Client: The target is a SIMPL domain-containing protein from Niveibacterium, with this sequence: MKPLQSLLIAAACVAAPAWGQTAAPAAPSVPTIDLSVESSRAATNDLQRAVVYVEASDANLNALTNRVNQTINRGLATAKSATAVKVRSGNSSTWPNYVRNSQKIESWRMRSELLLESRDSAALSELLGKLQGDFALGQISFAPSVETRRKAEDEAIVDALAAFKARAELAANALGRKYRIRHVAINTNQSFRPMPMPAARAAVMSAASDSGAPAMEAGETQLNVIATGTIELQ

The starting minibinder is: MKTKEELIEEFLKKNNFSPEIEEFVRKVFKEYVGDDEERAESFFKIIEALKDLFPDSDDDEEYLSLYRKDGKFELFRDDIPEEEE

The two are predicted to dock like this:
């Protein structure tokens, strides 16, 4: 057992811990360049979503609830004739209105929604026209369907890889060097936002129901893909 | 009409990958394509684009990480990711 030698080594090692935080710099064996490129593809907003609602008030909560639910049921029945439109019940909220300066309830207010979704803009516009008698239009939005988004994203990935190669060639050629790719990463976590229709356009569409279905326009959503990586100069 | 499985086997025959890379490509293909058959063609284009980035990648030791759960794709040359415990 050599405890004294261990203590002397430990004393030298105590000086080394201040050194240990400054570990010797890694000497790269070859020069490298970090690159980042972006590619994008437009995805057609081929999926349309609409929110329609009924809102009413009544002093009698049961009468209010029955009236609103009957309106929702009529809306669901009407929507069944539009087989190209997916319909479901949305949010439903009920709240009291109080007598002034009192905890007594004067009346009740209830709002219930239908959610409509379709890839067929003409069918959705026609259904919205049929629903105008019982429902108000709350919001219309447009988005790519899952399939359309995936296709555009996959194409953007291919484009990003091609763009990365082109950038690597440009960089290496500018330096008069050959290169090899050390690493490449593709990031597809880019968010997109559907383009919502302005409330003023929704109101105009609601007012035009007696002669035909309102017109609707599709746009595009940009899907961005980023390729990052490192090349080695040779 | 060809199944997803037939398509991947045809693709692997055309490209003559090493057995290790072949097994990896099959695994990533299943994860990437899932139930969306149209993604098979896109997958093959992505793999071909990756091959074009690594023209001397006949080396069986190269790691191919094409698809990850968080939507991030990575490919490493000459490196294998550190094993997690």
């Amino acid at each position: 057992m050599k405890p004294l030698q261990s203590l002397l080594i430990a004393a030298a090692c105590v000086a080394a811990p201040a050194w240990g935080q400054t570990a010797a710099p890694a000497a790269p064996s070859v020069p490298t360049i970090d690159l980042s490129v972006e590619s994008s593809r437009a995805a057609t907003n081929d999926l349309q979503r609409a929110v329609v609602y009924v809102e009413a008030s009544d002093a009698n909560l049961n009468a209010l609830t029955n009236r609103v639910n009957q309106t929702i049921n009529r809306g669901l029945a009407t929507a069944k004739s539009a087989t190209a439109v997916k319909v479901r019940s949305g949010n439903s909220s009920t709240w009291p209105n109080y007598v002034r300066n009192s905890q007594k309830i004067e009346s009740w207010r209830m709002r219930s929604e239908l959610l409509l979704e379709s890839r067929d803009s003409a069918a959705l516009s026609e259904l919205l026209g049929k629903l105008q008698g019982d429902f108000a239009l709350g919001q219309i939005s447009f988005a790519p369907s899952v399939e359309t988004r995936r296709k555009a994203e996959d194409e953007a990935i291919v484009d990003a890889l091609a763009a990365f190669k082109a950038r690597a060639e440009l960089a290496a050629n500018a330096l008069g060097r050959k290169y090899r790719i050390r690493h490449v990463a593709i990031n597809t976590n880019q968010s997109f936002r559907p383009m919502p229709m302005p409330a003023a356009r929704a109101a105009v569409m609601s007012a035009a129901s007696d002669s035909g279905a309102p017109a609707m326009e599709a746009g595009e959503t940009q899907l961005n893909v980023i390729a990052t990586g490192t090349i080695e100069l040779q | 009409m060809k199944t997803k499985e037939e398509l991947i086997e045809e693709f692997l025959k055309k490209n003559n990958f090493s057995p290790e890379i072949e097994e990896f490509v099959r695994k990533v293909f299943k994860e990437y394509v899932g139930d969306d058959e149209e993604r098979a063609e896109s997958f093959f284009k992505i793999i071909e684009a990756l091959k074009d980035l690594f023209p001397d990648s006949d080396d069986d030791e190269e790691y191919l990480s094409l698809y990850r759960k968080d939507g991030k794709f990575e490919l490493f040359r000459d490196d294998i990711p550190e094993e997690e415990e």

Consultant: All structures and binding outcomes here are computed predictions, not measurements.

Client: For the first step, would the binder with p.Ser42Val hold the target less well than the starting design, our template?

Consultant: Yes, it is predicted to bind far less well. Ser42, in the binder's third helix, rests against Asp154 on a target helix. With valine, no reliable binding arrangement emerges. A branched, nonpolar side chain may be too bulky there, and it is a poor neighbour for a carboxylate. The template stays.

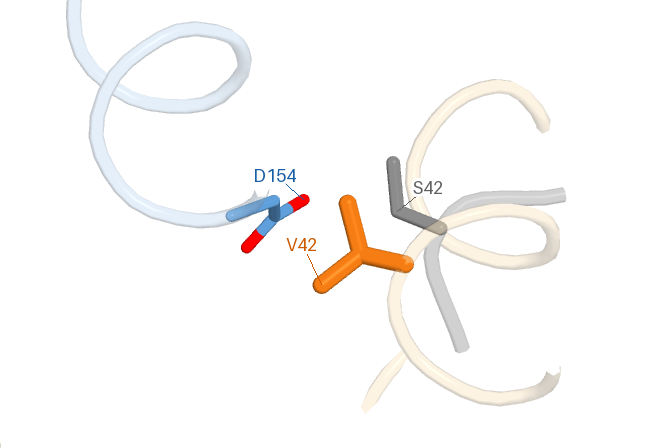
Binder edit p.Ser42Val, laid onto the earlier pose, with the old side chain gray, the new one orange and target Asp154 blue. Dashes in these pictures mark polar contacts in a single prediction; only those that persist from model to model count as bonds in the text.

Client: Is p.Arg39Gln a favourable edit for binding?

Consultant: No, it is predicted to be unfavourable. Binder Arg39, in the same helix, forms a salt bridge with target Asp154 and lies against target Arg150 despite their like charges. Glutamine would remove that repulsion, yet the variant cannot be placed with confidence. The salt bridge probably matters more than the repulsion does.

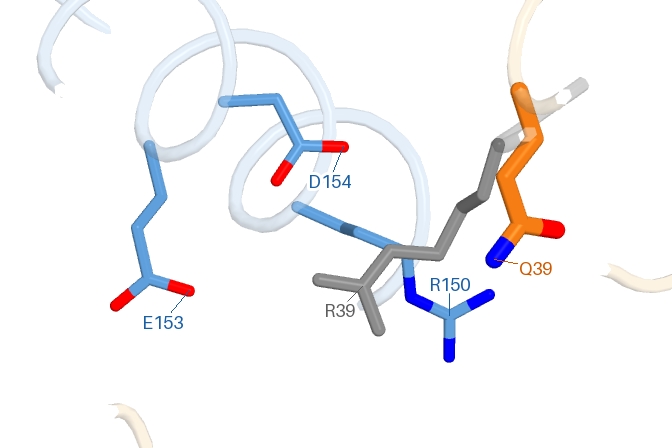
Binder edit p.Arg39Gln with target Arg150, Glu153 and Asp154.

Client: Would p.Ser42Thr bind any differently from the template?

Consultant: Yes, far more weakly, according to the prediction. Serine's contact with target Asp154 again gives way to an uncertain complex. Threonine keeps a hydroxyl but shares valine's branched shape, so size or branching is a likelier cause of both results than lost polarity. Such branching also suits helices poorly.

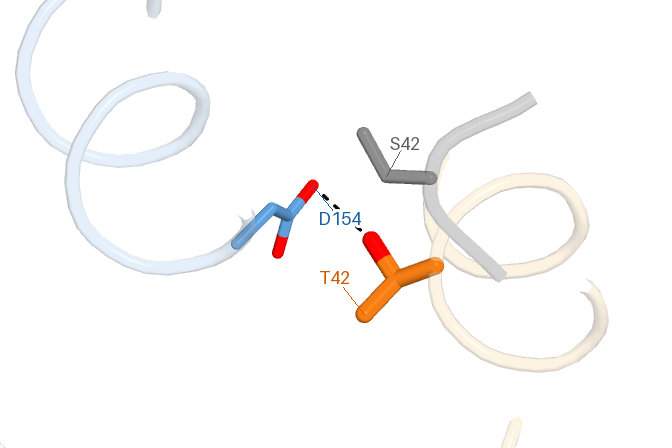
Binder edit p.Ser42Thr with target Asp154.

Client: Would you expect p.Leu53Glu to destabilise the complex?

Consultant: No, predicted stability stays about the same. Leu53, in the binder's third helix, nestles among target Leu161, Lys165, Ile181 and Val184. In a shifted pose, glutamate meets target Arg180 and Ile181 and hydrogen-bonds to the latter's backbone. Binder Phe54 loses target Ile181, while binder Lys45, Ile46 and Ala49 gain contacts along the target helix. The gains and losses may cancel, and leucine stays.

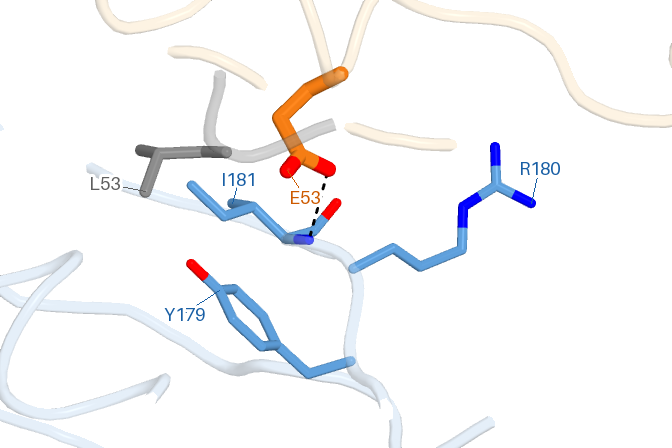
Binder edit p.Leu53Glu with target Tyr179, Arg180 and Ile181, the old binder laid onto the new pose.

Client: Any binding penalty from p.Phe76Ile?

Consultant: None is predicted, and no bonus either. Phe76, in the binder's second strand, leans on target His183. Isoleucine only grazes target His183 and Val184 as the pose shifts, which suggests that the aromatic ring is dispensable. The template is unchanged.

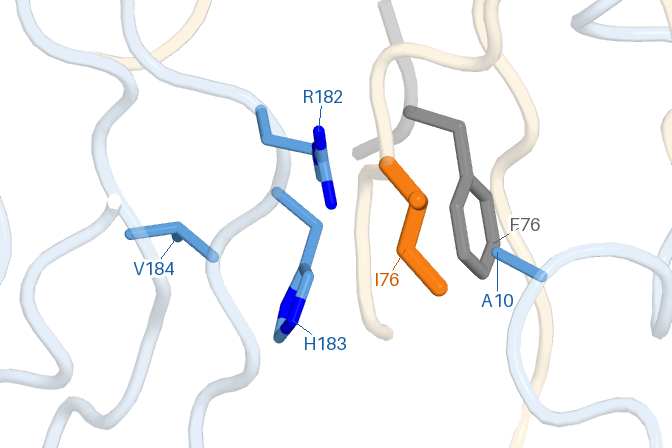
Binder edit p.Phe76Ile with target Ala10, Arg182, His183 and Val184.

Client: Would the p.Leu75Met variant bind less well than the template?

Consultant: No, it is predicted to bind better. Binder position 75, also in the second strand, makes a backbone hydrogen bond with target Val184 before and after, so that contact does not explain the gain. The pose shifts, and flexible, unbranched methionine may let the paired strands settle more comfortably. Met75 joins the template.

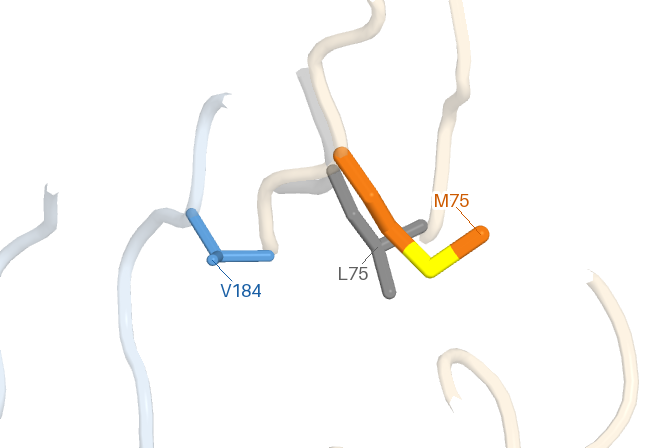
Binder edit p.Leu75Met with target Val184, the old binder laid onto the new pose.

Client: Could you say whether p.Glu74Tyr favours binding?

Consultant: It is predicted to be neutral. Glutamate and tyrosine at this binder strand position both sit against target Ala185, although the pose moves. The large ring finds no additional steady partner, and Glu74 stays.

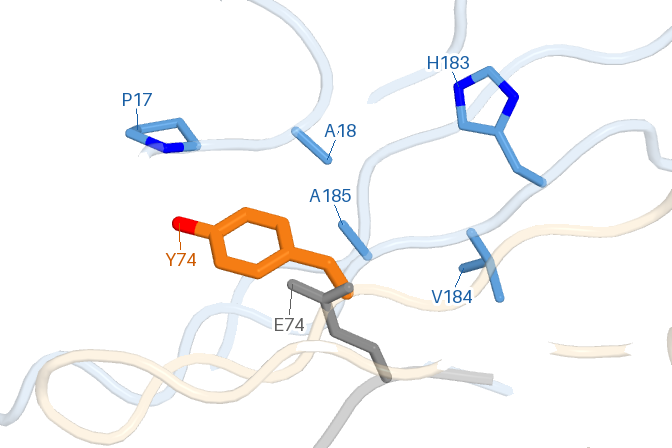
Binder edit p.Glu74Tyr with target Pro17, Ala18, His183, Val184 and Ala185.

Client: Would p.Gly71Arg make any difference to binding?

Consultant: No, essentially none is predicted. Gly71, in a binder loop, hydrogen-bonds to target Thr188 in the starting design but has no lasting contact in the current template. Neither does arginine. The pose shifts and binder Asp60 gains a salt bridge to target Arg180, with no net benefit, so glycine remains.

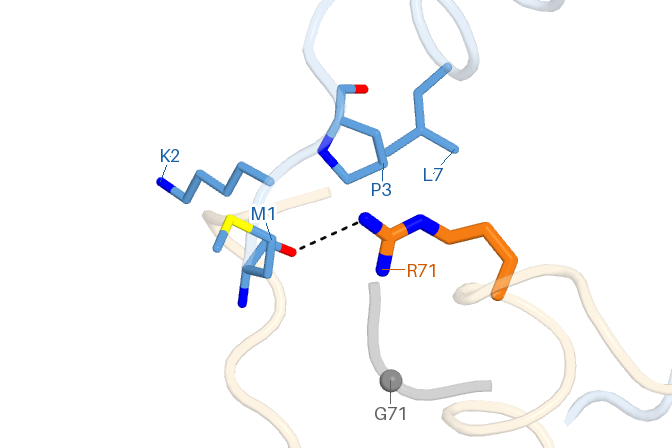
Binder edit p.Gly71Arg with target Met1, Lys2, Pro3 and Leu7, the old binder laid onto the new pose.

Client: Should I expect p.Arg39Lys to destabilise the complex?

Consultant: Yes, the predicted destabilisation is large. Binder Arg39 bridges to target Asp154 and lies along target Arg150, whereas the lysine variant finds no convincing placement. Since glutamine also falls short, and lysine keeps the positive charge, the site seems to need arginine's reach or its flat guanidinium group, which can donate several hydrogen bonds.

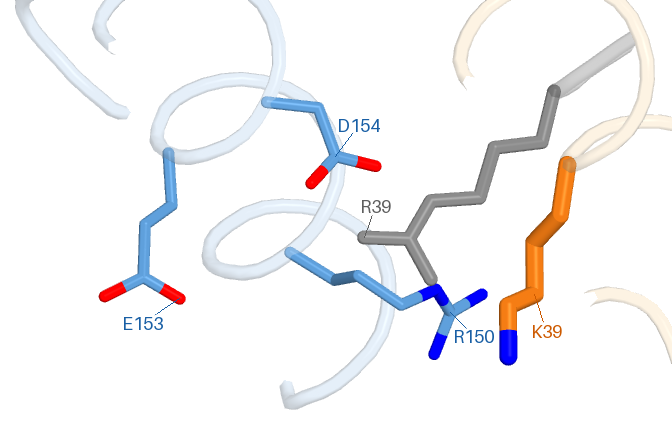
Binder edit p.Arg39Lys with target Arg150, Glu153 and Asp154.

Client: Does p.Glu74Asp carry a binding penalty?

Consultant: The prediction shows neither penalty nor bonus. The shorter acid trades glutamate's packing against target Ala185 for glancing contact with target Val184, Ala185 and Ile186. In the shifted pose, binder Gly71 regains its backbone hydrogen bond with target Thr188, which may compensate. The edit is not kept.

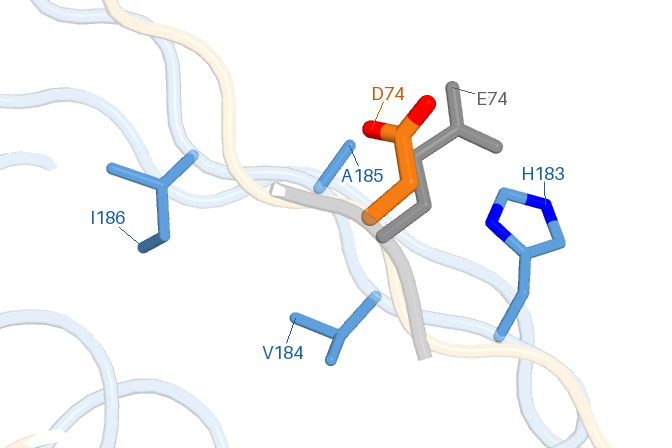
Binder edit p.Glu74Asp with target His183, Val184, Ala185 and Ile186.

Client: Would p.Phe76Arg bind less well than the template?

Consultant: No, its modelled binding is better. Arginine lies against target His183 just as phenylalanine does, with a shift in pose, so the contacts leave the gain unexplained. A long side chain with a polar tip may suit this strand position better than nonpolar phenylalanine or isoleucine. The template now carries Met75 and Arg76.

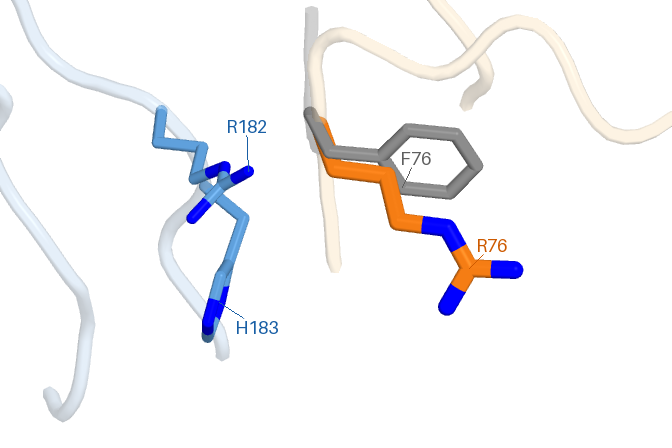
Binder edit p.Phe76Arg with target Arg182 and His183.

Client: Is p.Lys72Asn a favourable step for binding?

Consultant: Yes, the prediction is favourable. Lys72, in the binder's second strand, rests on target Asn187. As the pose adjusts, asparagine keeps that contact, adds target Ile186 and forms hydrogen bonds with target Thr188, including its backbone. The short amide can both donate and accept hydrogen bonds, and plausibly fastens this end of the strand pairing. Asn72 enters the template.

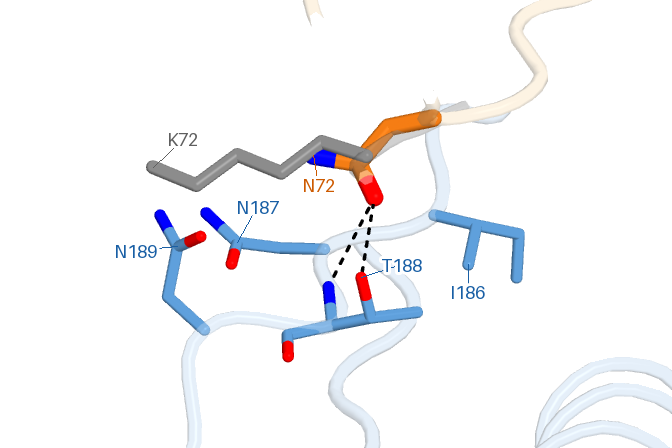
Binder edit p.Lys72Asn with target Ile186, Asn187, Thr188 and Asn189.

Client: Would p.Ile46Ser change how the binder holds the target?

Consultant: Yes, it is expected to bind far more weakly. Ile46, in the binder's third helix, presses against target Asp154 and Ile157. With serine, there is no dependable pose. A small polar residue probably cannot replace the hydrophobic packing between the two helices, so isoleucine stays.

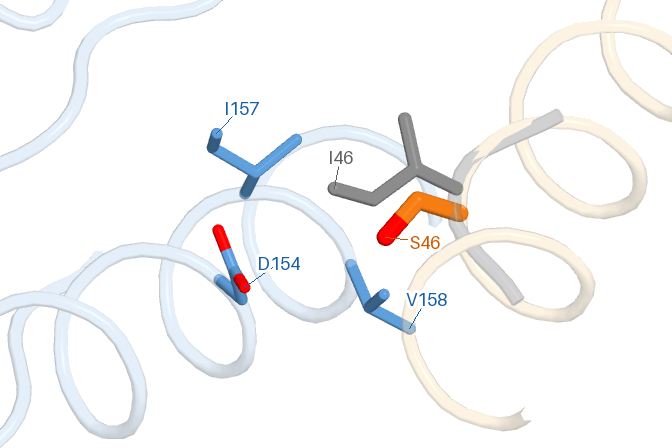
Binder edit p.Ile46Ser, laid onto the earlier pose, with target Asp154, Ile157 and Val158.

Client: Would you expect a less stable complex with p.Asp79Thr?

Consultant: No, computed stability is about the same. Position 79 lies further along the binder's second strand, where neither aspartate nor threonine holds a contact with the target. Its charge seems to matter little, and the template stands.

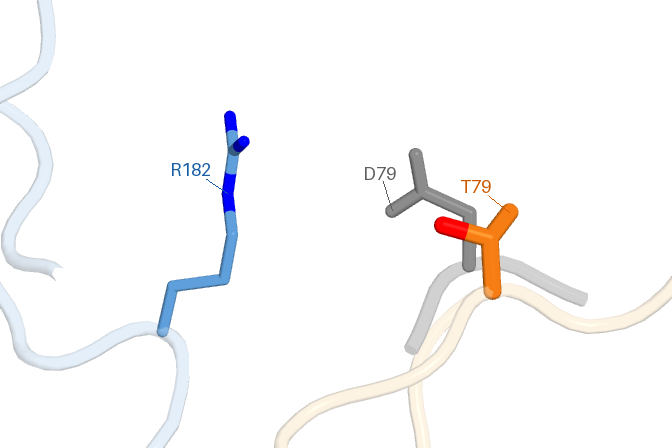
Binder edit p.Asp79Thr with target Arg182.

Client: Any binding penalty from p.Glu74Asp, now that the template has Asn72 and Arg76?

Consultant: Again none is predicted, nor any bonus. Binder Glu74 now hydrogen-bonds to target His183 and touches both it and Ala185. Aspartate retains the histidine contacts and loses the alanine, while binder Arg76 gains a hydrogen bond to the same histidine. Either acid appears adequate, and glutamate stays.

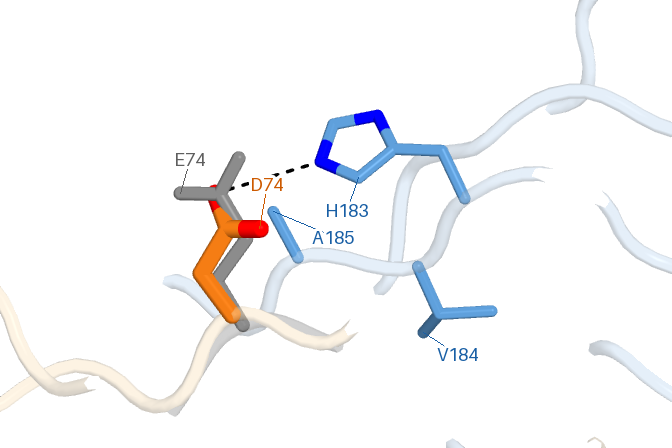
Binder edit p.Glu74Asp with target His183, Val184 and Ala185.

Client: Would the p.Glu41Gln variant bind less well than the template?

Consultant: No, about as well in the prediction. Although binder position 41 adjoins the sensitive Ser42, neither glutamate nor glutamine engages the target there. Successive residues in a helix point in different directions, which likely explains the tolerance. The edit is left out.

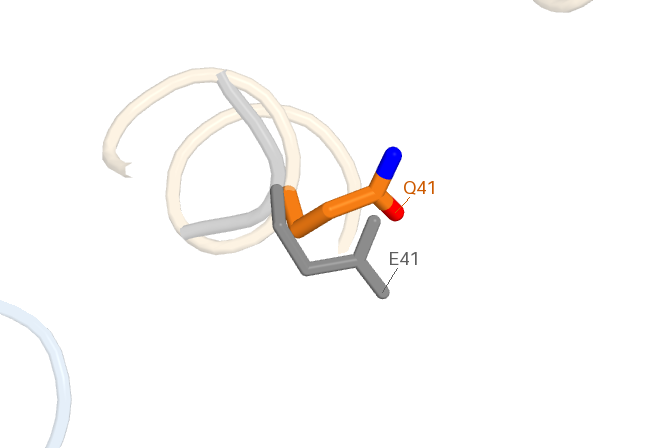
Binder edit p.Glu41Gln, with no target residue near enough to draw.

Client: Could you say whether p.Met75Phe helps binding?

Consultant: No, it is predicted to be strongly unfavourable. The backbone hydrogen bond to target Val184 survives, but the pose shifts. Binder Phe73 gains packing against target Ile186, while binder Phe54 loses target Arg182 and binder Asn72 loses a hydrogen bond to target Thr188. The rigid ring may displace the binder at a site that tolerates leucine and prefers methionine. Met75 stays.

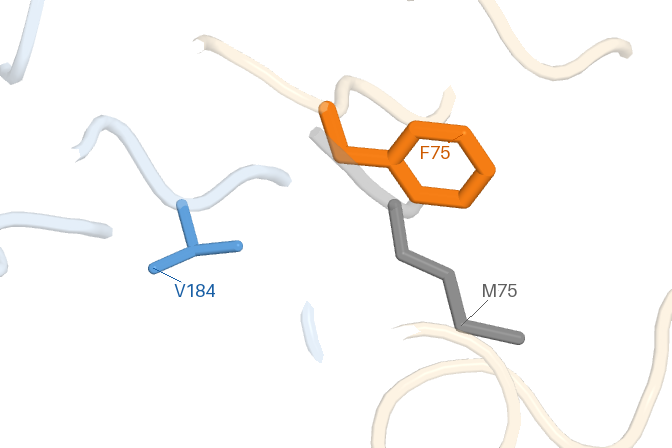
Binder edit p.Met75Phe with target Val184.

Client: Would p.Asp78Tyr bind any differently from the template?

Consultant: No, predicted binding is essentially unchanged. Asp78, in the binder's second strand, forms a salt bridge with target Arg180 in the starting design but has no steady partner in this template. Tyrosine merely brushes target Ala23, Pro25 and Arg182. Binder Arg76 gains a hydrogen bond to target His183 without evident benefit, and the edit is not adopted.

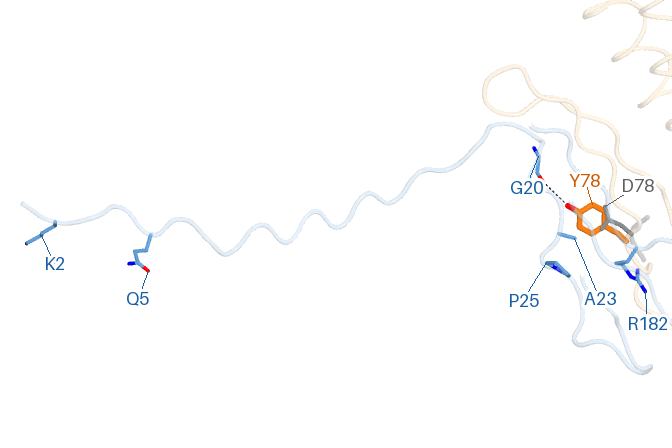
Binder edit p.Asp78Tyr with target Lys2, Gln5, Gly20, Ala23, Pro25 and Arg182.

Client: Which design comes out best overall?

Consultant: The one with p.Lys72Asn + p.Leu75Met + p.Phe76Arg, which is predicted to bind far better than the start and has a confidently modelled interface. Its sequence is: MKTKEELIEEFLKKNNFSPEIEEFVRKVFKEYVGDDEERAESFFKIIEALKDLFPDSDDDEEYLSLYRKDGNFEMRRDDIPEEEE

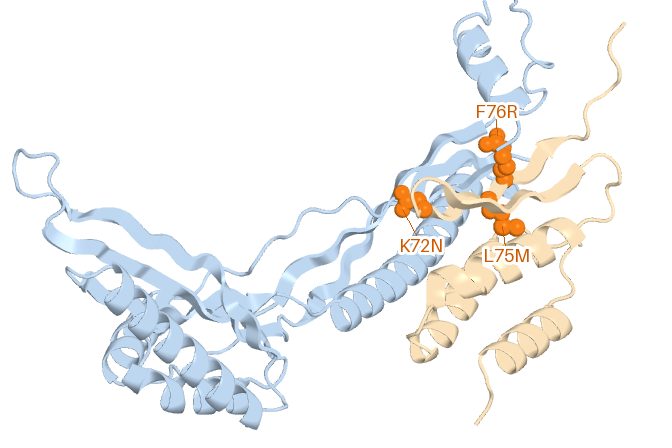
The whole final complex, with the target pale blue, the binder pale orange and the side chains that differ from the start as orange spheres.

Client: What does this target want from a binder?

Consultant: The predictions favour a helix against the target's helix and a strand paired with its strand. Around target Asp154, they favour keeping binder arginine at 39, a small serine at 42 and hydrophobic isoleucine at 46. Binder Tyr32 also hydrogen-bonds to that aspartate, and binder Ala49 and Leu50 cover target Leu161, though no step tests them. Binder Leu53 and Phe54 reach across to the target strand, and position 53 tolerates glutamate in a shifted pose.

The binder's strand pairs through the backbones of Phe73, Met75 and Arg77 with target Ile186, Val184 and Arg182. All the predicted gains arise along this binder strand: a short hydrogen-bonding amide at 72, flexible methionine at 75 and arginine at 76. The edits tried at binder positions 41, 71, 74, 78 and 79 make little difference. The predictions argue against branching at 42, a small polar residue at 46, a bulky ring at 75, and replacing Arg39, even with lysine.